Researcher: The target is a bacterial nucleotidyltransferase domain-containing protein, and the binder is an antibody Fv, numbered sequentially along each chain.

Target: MKRIEDIDTGLKPQVIAAIRGVLLEYPEIESAILYGSRATGQWRRASDIDLTLTGKSLTYARLCEIDYELDELLLPWKIDLSILHQIKNPELVRRIEIDGVLLYEAHTKDETVTPSVSGNTS

Starting design: VH: EVQLVESGGGLVQPKGSLKLSCAASGFTLSDYYMNWVRQAPGKGLEWVARIRRKKKSYVTYYADSVKDRFTISRDDSQSMLYLQMNNLKTEDTAMYYCVRDAFEYWGQGTSVTVSS VL: DIQMTQSPASLSASVGETVTITCRASGNIGVNLAWFQQKQGKSPQLLVYNAGFLLDGVPSRFSGSGSGTQYSLKINSLQPEDFGSYYCQHERSKPITFGGGTKLEIK

This is the structural model for those sequences.
Amino acid sequence: MKRIEDIDTGLKPQVIAAIRGVLLEYPEIESAILYGSRATGQWRRASDIDLTLTGKSLTYARLCEIDYELDELLLPWKIDLSILHQIKNPELVRRIEIDGVLLYEAHTKDETVTPSVSGNTS
Amino acid sequence: EVQLVESGGGLVQPKGSLKLSCAASGFTLSDYYMNWVRQAPGKGLEWVARIRRKKKSYVTYYADSVKDRFTISRDDSQSMLYLQMNNLKTEDTAMYYCVRDAFEYWGQGTSVTVSS
Amino acid sequence: DIQMTQSPASLSASVGETVTITCRASGNIGVNLAWFQQKQGKSPQLLVYNAGFLLDGVPSRFSGSGSGTQYSLKINSLQPEDFGSYYCQHERSKPITFGGGTKLEIK
Repeated sequence: MKRIEDIDTGLKPQVIAAIRGVLLEYPEIESAILYGSRATGQWRRASDIDLTLTGKSLTYARLCEIDYELDELLLPWKIDLSILHQIKNPELVRRIEIDGVLLYEAHTKDETVTPSVSGNTS
Repeated sequence: EVQLVESGGGLVQPKGSLKLSCAASGFTLSDYYMNWVRQAPGKGLEWVARIRRKKKSYVTYYADSVKDRFTISRDDSQSMLYLQMNNLKTEDTAMYYCVRDAFEYWGQGTSVTVSS
Repeated sequence: DIQMTQSPASLSASVGETVTITCRASGNIGVNLAWFQQKQGKSPQLLVYNAGFLLDGVPSRFSGSGSGTQYSLKINSLQPEDFGSYYCQHERSKPITFGGGTKLEIK
């Protein structure tokens, strides 16, 4: 999946950092995927921020809590927030898979895996 | 079985005060944000206040209609949620509900009547 | 503030009919929409969350749909226990708001 640093989303780094700062407080989140016009480069200045979260432990209550905190950032754009595995529209899921851009990723919880530089094996 | 039981409602004069309680059982209250919602007689539902869970430092939020008059609080060790209502007005007359998280569990309500 | 406009305000229907209640948000709330049922003299109960997911124990004759600003609750094959009031609600932002309600009455 593309990384947000590699894509022109029209969002300044401080905006992305503010969003990440909210998401960091929720251990239920495994990742957050930007999609829609900002992920494809077809954004306009007033475009919404379309964001979907991954995480098997995410609930509607946590989604609502995250939504509320993102709103408190007082950004000039609306953030359209969802949980990926709760999206019923299969065409939307497919579009997210094709066009999605990784905005946030939690660290792995597997303490038994030693970090390694795998570039010499690819 | 999640249970929420409100108490403390009653008849009170305008500008008076009343404290509502909600006894929570069947879950660990400190893991959940909590709400008060009210319903005036024959009217729809109105969100009143929210208090966040312990991990979120118990931050509070209020509807504009009650801001500076009502105080939501909680005692997680006693599994209790509270609503302190001061400077009451006739428009505060309603059934008051204790509600968990994203509104999946509601108490039975306690009735408040503000009448001169 | 995001206002929730619910229609119709009241609806008469017979057991066995299919009805649809609609909710419109004044701004984009995505999938952050819930539906509640309130029977006469009782507290509200959550039926649908996340615009289209049924709470456990809710009969499959209920279905929610919509996203963005337009949402519907559909009740297939009405049963006697389905009569009462229905409310939509969001908590995308402060203040949290409910629709004005739809009273579903037996014809």

How does it sit?

Modeller: All structures and binding outcomes here are computed, not measured. The Fv lies across the target helix spanning Y60 to E72. VH R52, R53 and K56 reach the target's acidic E25, E65 and E69, while VH CDR-H3 rests against Y60, A61 and R62. VL loops contact target Y60, D67, Y68 and the strand around S82. This design is our reference until a variant outranks it.

Researcher: Rate VH R53Y with VL N32G and L33I as a change to binding.

Modeller: Very harmful, most likely, with no reliable pose. In the reference, VH R53 in CDR-H2 forms a salt bridge with target E65, which tyrosine cannot. In CDR-L1, VL N32 hydrogen-bonds to target Y60 and D67, and glycine has no side chain for that, while VL L33 only grazes Y60. Either lost polar contact could matter.

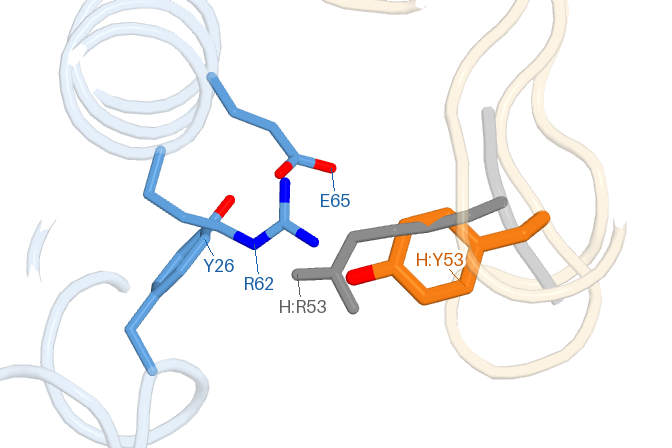
VH R53Y overlaid on the reference pose near target Y26, R62 and E65, with the old side chain gray, the new one orange and target residues blue. The close-ups each come from a single predicted structure, whose polar contacts are dashed; the text counts only contacts that most of the models share.

Researcher: What happens to binding if we go with VL Y49D and I96M?

Modeller: Predicted binding gets much weaker, and the placement becomes uncertain. Framework residue VL Y49 lies against target Y60, and VL I96 in CDR-L3 against Y68. Aspartate puts a charge where two rings met, which seems a poor fit for a largely acidic target, but methionine may share the blame.

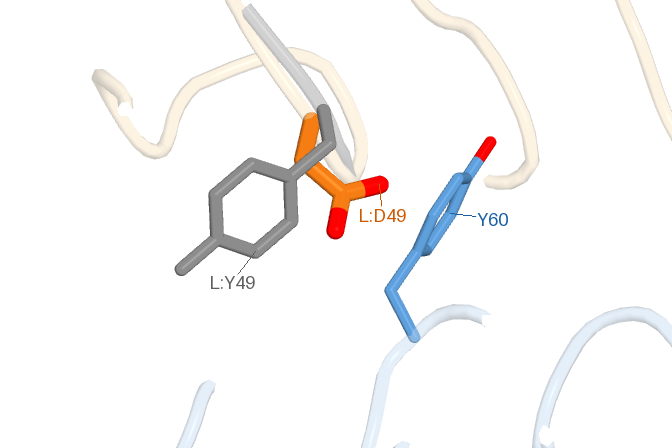
VL Y49D overlaid on the reference pose beside target Y60.

Researcher: Does VH R53N with VL N50D and K94D do anything to binding?

Modeller: Yes, it is predicted to weaken it greatly, leaving no dependable pose. Asparagine cannot keep VH R53's salt bridge to target E65. VL N50 in CDR-L2 touches target Y60 and hydrogen-bonds to Q86, and VL K94 in CDR-L3 leans on Y68. All three mutations make the binder more negative, which plausibly works against this acidic face.

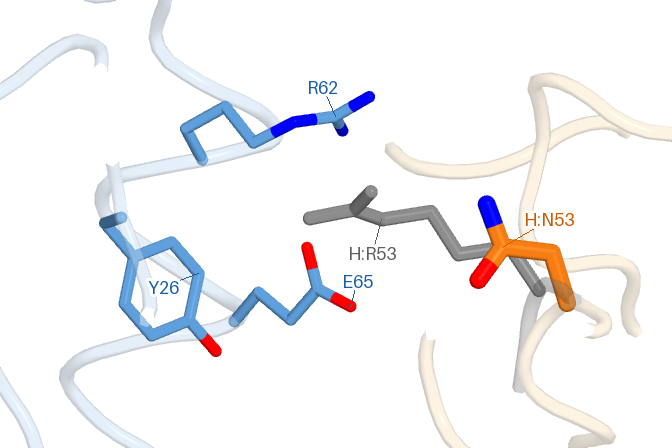
VH R53N overlaid on the reference pose near target Y26, R62 and E65.

Researcher: Suppose VL L55A were introduced. What would happen?

Modeller: Binding would likely improve, so this becomes the reference. Neither side chain at this CDR-L2 position keeps steady contact with the target. Elsewhere, the VL L33 backbone gains a hydrogen bond to target Y60, and VH K56 comes off Y26. Any benefit seems indirect, and the contacts don't really explain it.

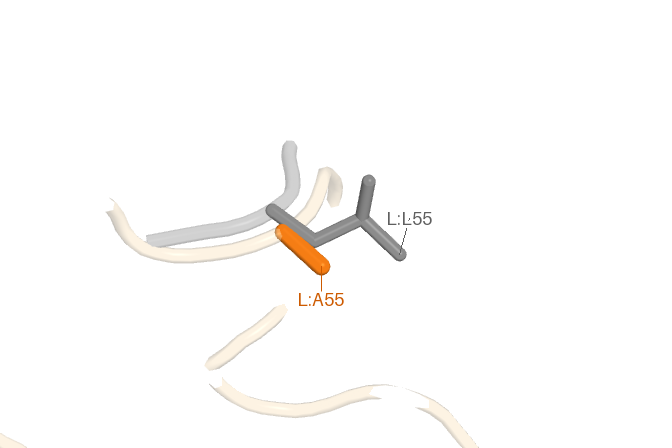
VL L55A, with no target residue close enough to draw.

Researcher: How would you rate VH A102G?

Modeller: Strongly harmful, most likely, with no convincing pose. The alanine in CDR-H3 nestles against target Y60 and A61. Glycine removes its methyl group and frees the backbone, and in this setting the loop may need that small contact or that stiffness.

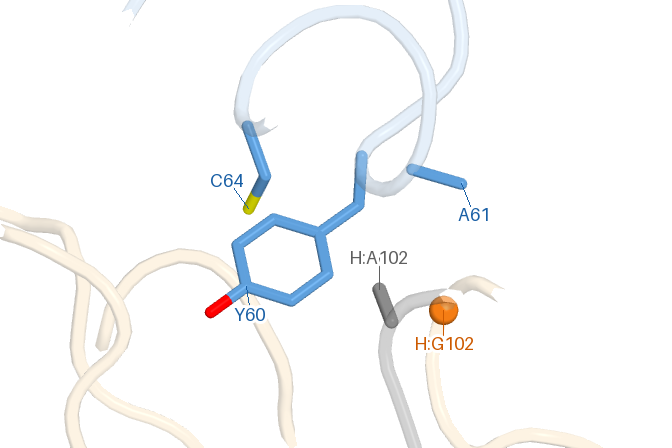
VH A102G beside target Y60, A61 and C64.

Researcher: What happens if we go with VL K94V?

Modeller: Modelled binding gets weaker. Valine still touches target Y68, as lysine does. However, VH Y33 loses its hydrogen bond to the target A61 backbone, VL N32 loses its bond to Y60, and VH Y61 stops packing against E72, although VH K56 returns to Y26. The shorter, uncharged side chain may seat the Fv less well.

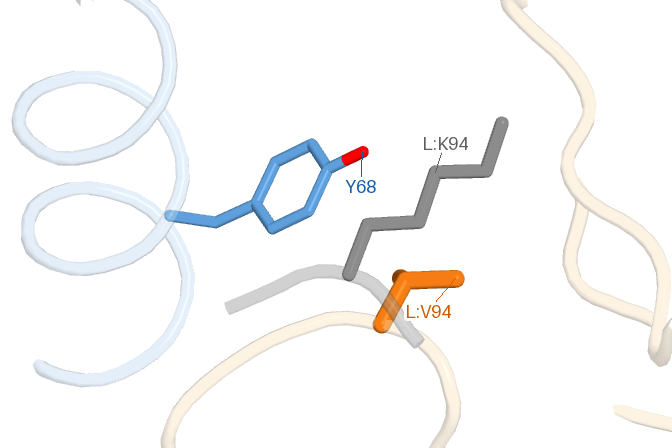
VL K94V beside target Y68.

Researcher: Does VH R53N with VL Y49Q affect binding?

Modeller: Yes, the prediction is far weaker, without a trustworthy pose. VH R53 gives up the charge that pairs with target E65, and VL Y49 the ring that rests on Y60. Both replacements are neutral, so a variant can suffer at these positions without gaining an acid. Their separate costs are unknown.

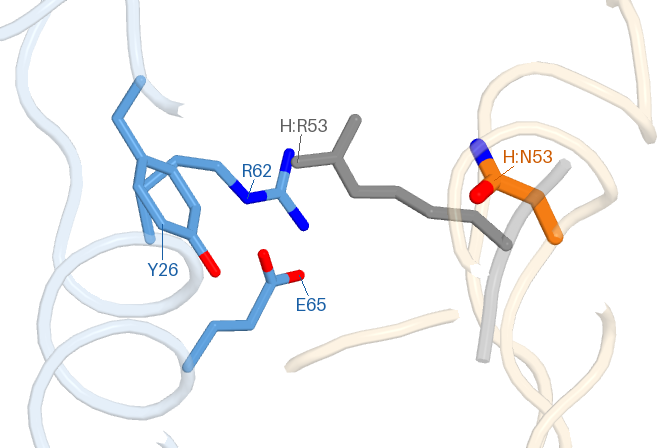
VH R53N near target Y26, R62 and E65.

Researcher: Suppose we introduce VH D101V with VL V31I and F53I. What then?

Modeller: Binding would likely improve, and all three carry forward. VH D101 in CDR-H3 touches target A61, whereas valine also reaches E65 and Y68. In CDR-L1, VL V31 rests on target S82, while isoleucine only brushes K78 and D80 to S82. In CDR-L2, VL I53 keeps the phenylalanine's contact with target Q86 but not K88.

The pose shifts too: VH Y32 meets target A61, and VH Y33 trades its bond to A61 for one to E65. Removing an acid near E65 makes chemical sense, but no mutation can be credited alone.

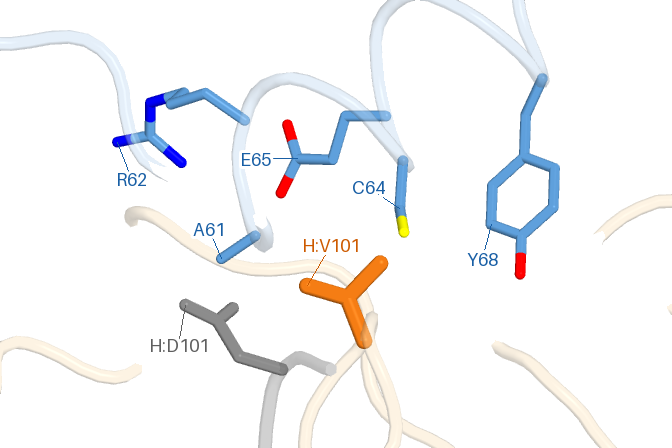
VH D101V among target A61, R62, C64, E65 and Y68.

Researcher: Rate VH Y33N and E104G together with VL R92Y.

Modeller: Very harmful, most likely, and no pose is well supported. VH Y33 in CDR-H1 lies against target E65 and Y68 and hydrogen-bonds to E69, a span asparagine is probably too short for. VH E104 in CDR-H3 just skims target A61. VL R92 in CDR-L3 has a salt bridge to target D67 that tyrosine cannot make. That lost charge is one suspect, though glycine could also unsettle CDR-H3.

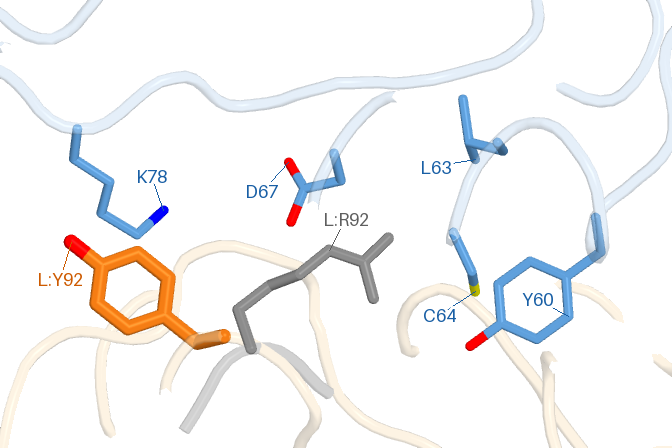
VL R92Y overlaid on the reference pose near target Y60, L63, C64, D67 and K78.

Researcher: What happens to binding with VH Y33S and K55R plus VL E91D?

Modeller: It improves in the prediction, giving a new reference. VH S33 gives up the ring's packing and its bond to target E69, but keeps the backbone hydrogen bond to E65 and adds a side-chain one. In CDR-H2, VH K55 hardly reaches target E25, whereas arginine forms salt bridges with E25 and E69 and hydrogen-bonds to Y26. In CDR-L3, VL E91 bonds to target Y60, and the shorter aspartate bonds to Y68 instead.

VH R52 also switches from target E69 to E65 and settles against Y68, while VH K56 loses E25. Arginine's broad charged tip suits clustered acids, and serine may make room, but the gain belongs to the set.

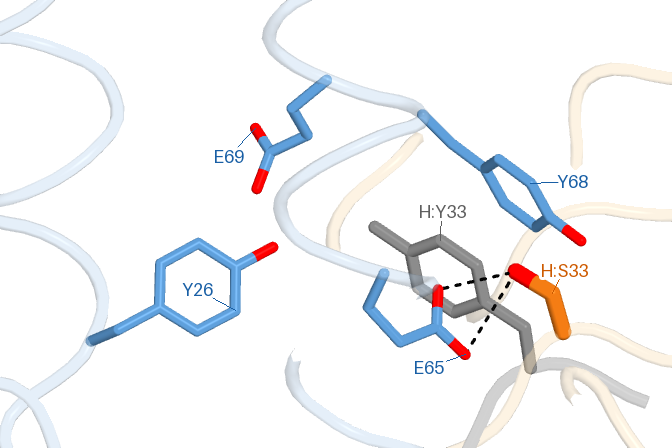
VH Y33S near target Y26, E65, Y68 and E69.

Researcher: Does VH R53Y with VL D91W do anything to binding?

Modeller: Yes, it is expected to weaken it. VH R53 now pairs with target E65 and E69 and hydrogen-bonds to Y26, while tyrosine merely rests on E65. VL W91 swaps the aspartate's bond to target Y68 for one to Y60, and covers Y60, C64 and Y68. VH R55 also loses its salt bridge to E69. The extra aromatic surface apparently fails to make up for the lost charge pairs.

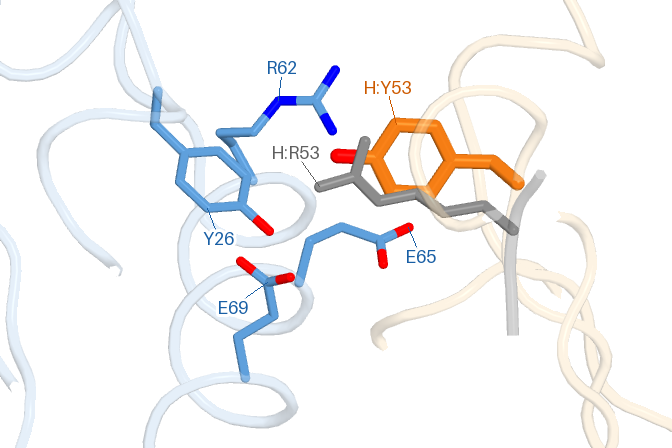
VH R53Y near target Y26, R62, E65 and E69.

Researcher: Suppose VH R53Y, A102G and F103I were introduced together. What would happen?

Modeller: Binding would probably weaken sharply, with no credible pose. VH R53 again loses its charge, and glycine removes the methyl that VH A102 sets against target Y60, A61 and C64. VH F103 scarcely touches target Y68, though its ring may support CDR-H3. These effects can't be separated.

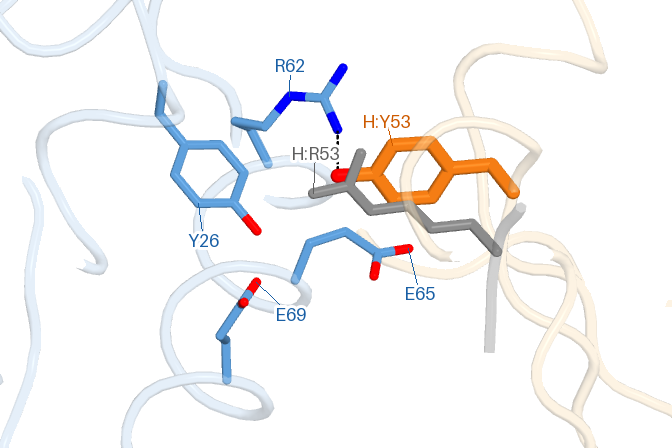
VH R53Y beside target Y26, R62, E65 and E69.

Researcher: Rate VH L29F.

Modeller: Neutral, most likely, so the reference stays. Neither residue at this CDR-H1 position holds a contact with the target, and the larger ring seems to be tolerated.

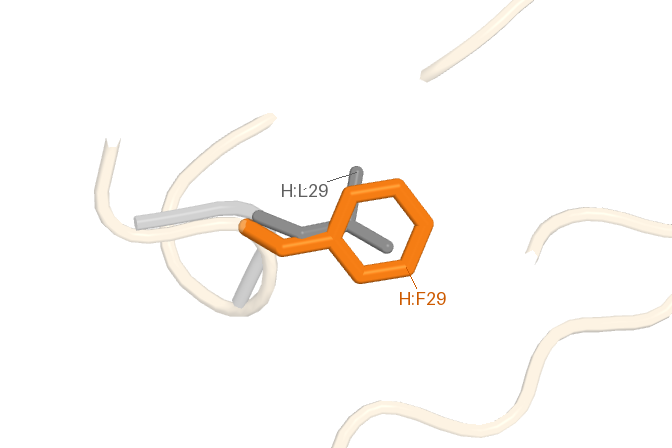
VH L29F, with no target residue near enough to show.

Researcher: What happens if we go with VH A102G and VL I96V?

Modeller: Predicted binding improves, and both join the reference. Glycine only grazes target Y60, A61 and C64, where alanine fits against them, and neither residue at VL 96 has a steady target contact in this pose. VL I31 gains packing on target D80, VL S93 on Y68, and VL R92 gains a salt bridge to D71 while losing one to D48. VH V101 loses A61 and its backbone bond to Y68.

VH A102G alone is predicted to be very harmful in an earlier design, so context matters. The smaller pair may let the Fv settle differently, but the effect of VL I96V can't be separated from that of the intervening changes.

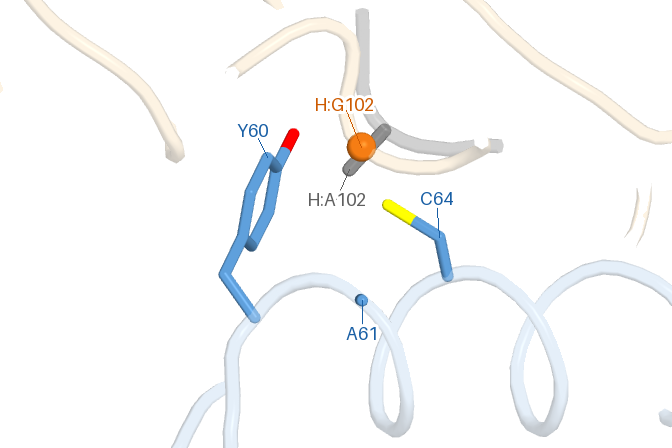
VH A102G near target Y60, A61 and C64.

Researcher: Does VL G30E change binding at all?

Modeller: Yes, it greatly weakens modelled binding. This CDR-L1 glycine sits just off target K78 and D80. Glutamate reaches K78 but brings its charge close to D48 and D80. VL N28 loses its hydrogen bond to target D48, and VL S93 its bond to D71. Repulsion is the likely cause, and a new salt bridge from VH K56 to target E72 doesn't offset it.

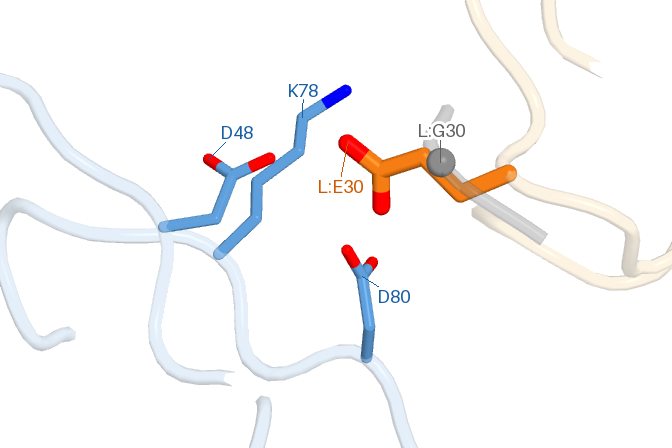
VL G30E near target D48, K78 and D80.

Researcher: Suppose VL N50W were introduced. What would binding do?

Modeller: It would probably weaken a great deal. The asparagine lightly touches target Y60, L63, L81 and S82, and tryptophan presses against Y60 and L63. But VL I31 leaves target D80, and the salt bridges from VL R92 to D71 and VH K56 to E69 disappear. The bulky ring may push the Fv off its better contacts.

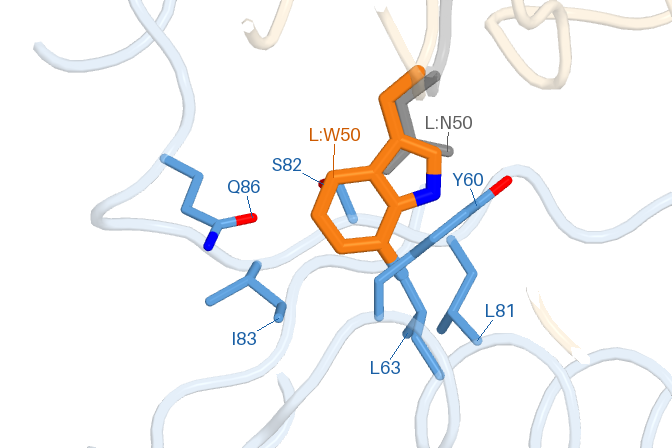
VL N50W among target Y60, L63, L81, S82, I83 and Q86.

Researcher: Rate VH S33Y with VL R92Y.

Modeller: Very harmful, most likely. The restored VH Y33 hydrogen-bonds to target Y26 and E69 but lacks serine's side-chain bond to E65. VH R52 shifts from target E65 back to E69, and VH R53 loses its bond to Y26. VL Y92 touches target K78 and bonds to the I79 backbone, but forfeits arginine's salt bridges to D67 and D71. Both lost charge and crowding could contribute.

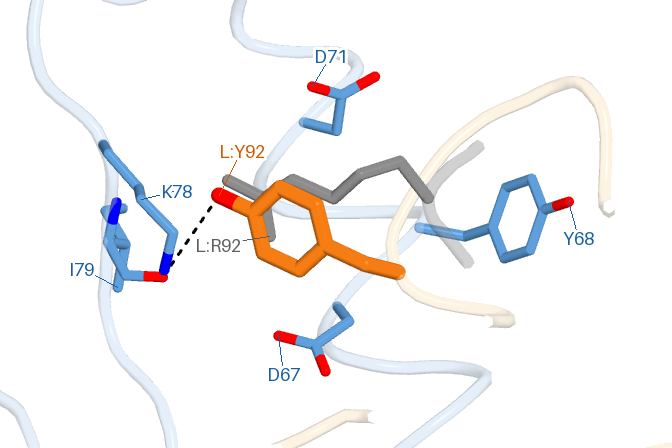
VL R92Y near target D67, Y68, D71, K78 and I79.

Researcher: Which design comes out best overall?

Modeller: The one carrying VH Y33S, K55R, D101V and A102G with VL V31I, F53I, L55A, E91D and I96V. Its predicted binding is far better than the start's, and its interface is modelled with confidence.

Final design: VH: EVQLVESGGGLVQPKGSLKLSCAASGFTLSDYSMNWVRQAPGKGLEWVARIRRKRKSYVTYYADSVKDRFTISRDDSQSMLYLQMNNLKTEDTAMYYCVRVGFEYWGQGTSVTVSS VL: DIQMTQSPASLSASVGETVTITCRASGNIGINLAWFQQKQGKSPQLLVYNAGILADGVPSRFSGSGSGTQYSLKINSLQPEDFGSYYCQHDRSKPVTFGGGTKLEIK

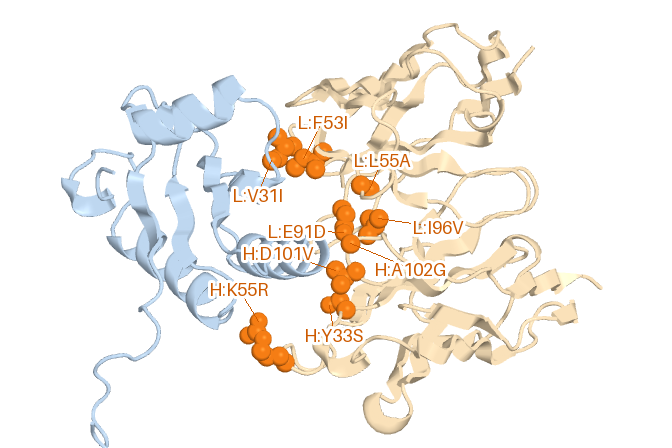
The final complex, with the target pale blue, the binder pale orange and side chains that differ from the start as orange spheres.

Researcher: So what does this target want from a binder?

Modeller: The predictions favor positive charge along its acidic face: VH R52, R53, R55 and K56 against target E25, E65, E69 and E72, and VL R92 against D67 and D71. Every variant replacing VH R53 or VL R92 fares worse, though always alongside other mutations.

Around the helix, the favored combination is compact: VH S33 bonding to target E65, hydrophobic VH V101 against E65 and Y68, and VL D91 bonding to Y68. VL Y49 keeps an aromatic ring on target Y60. Glycine at VH 102 is favored only in the later design, alongside VL V96.

The predictions argue against an acid at VL 30, tryptophan at VL 50 and valine in place of VL K94, and against trading salt bridges for aromatic bulk.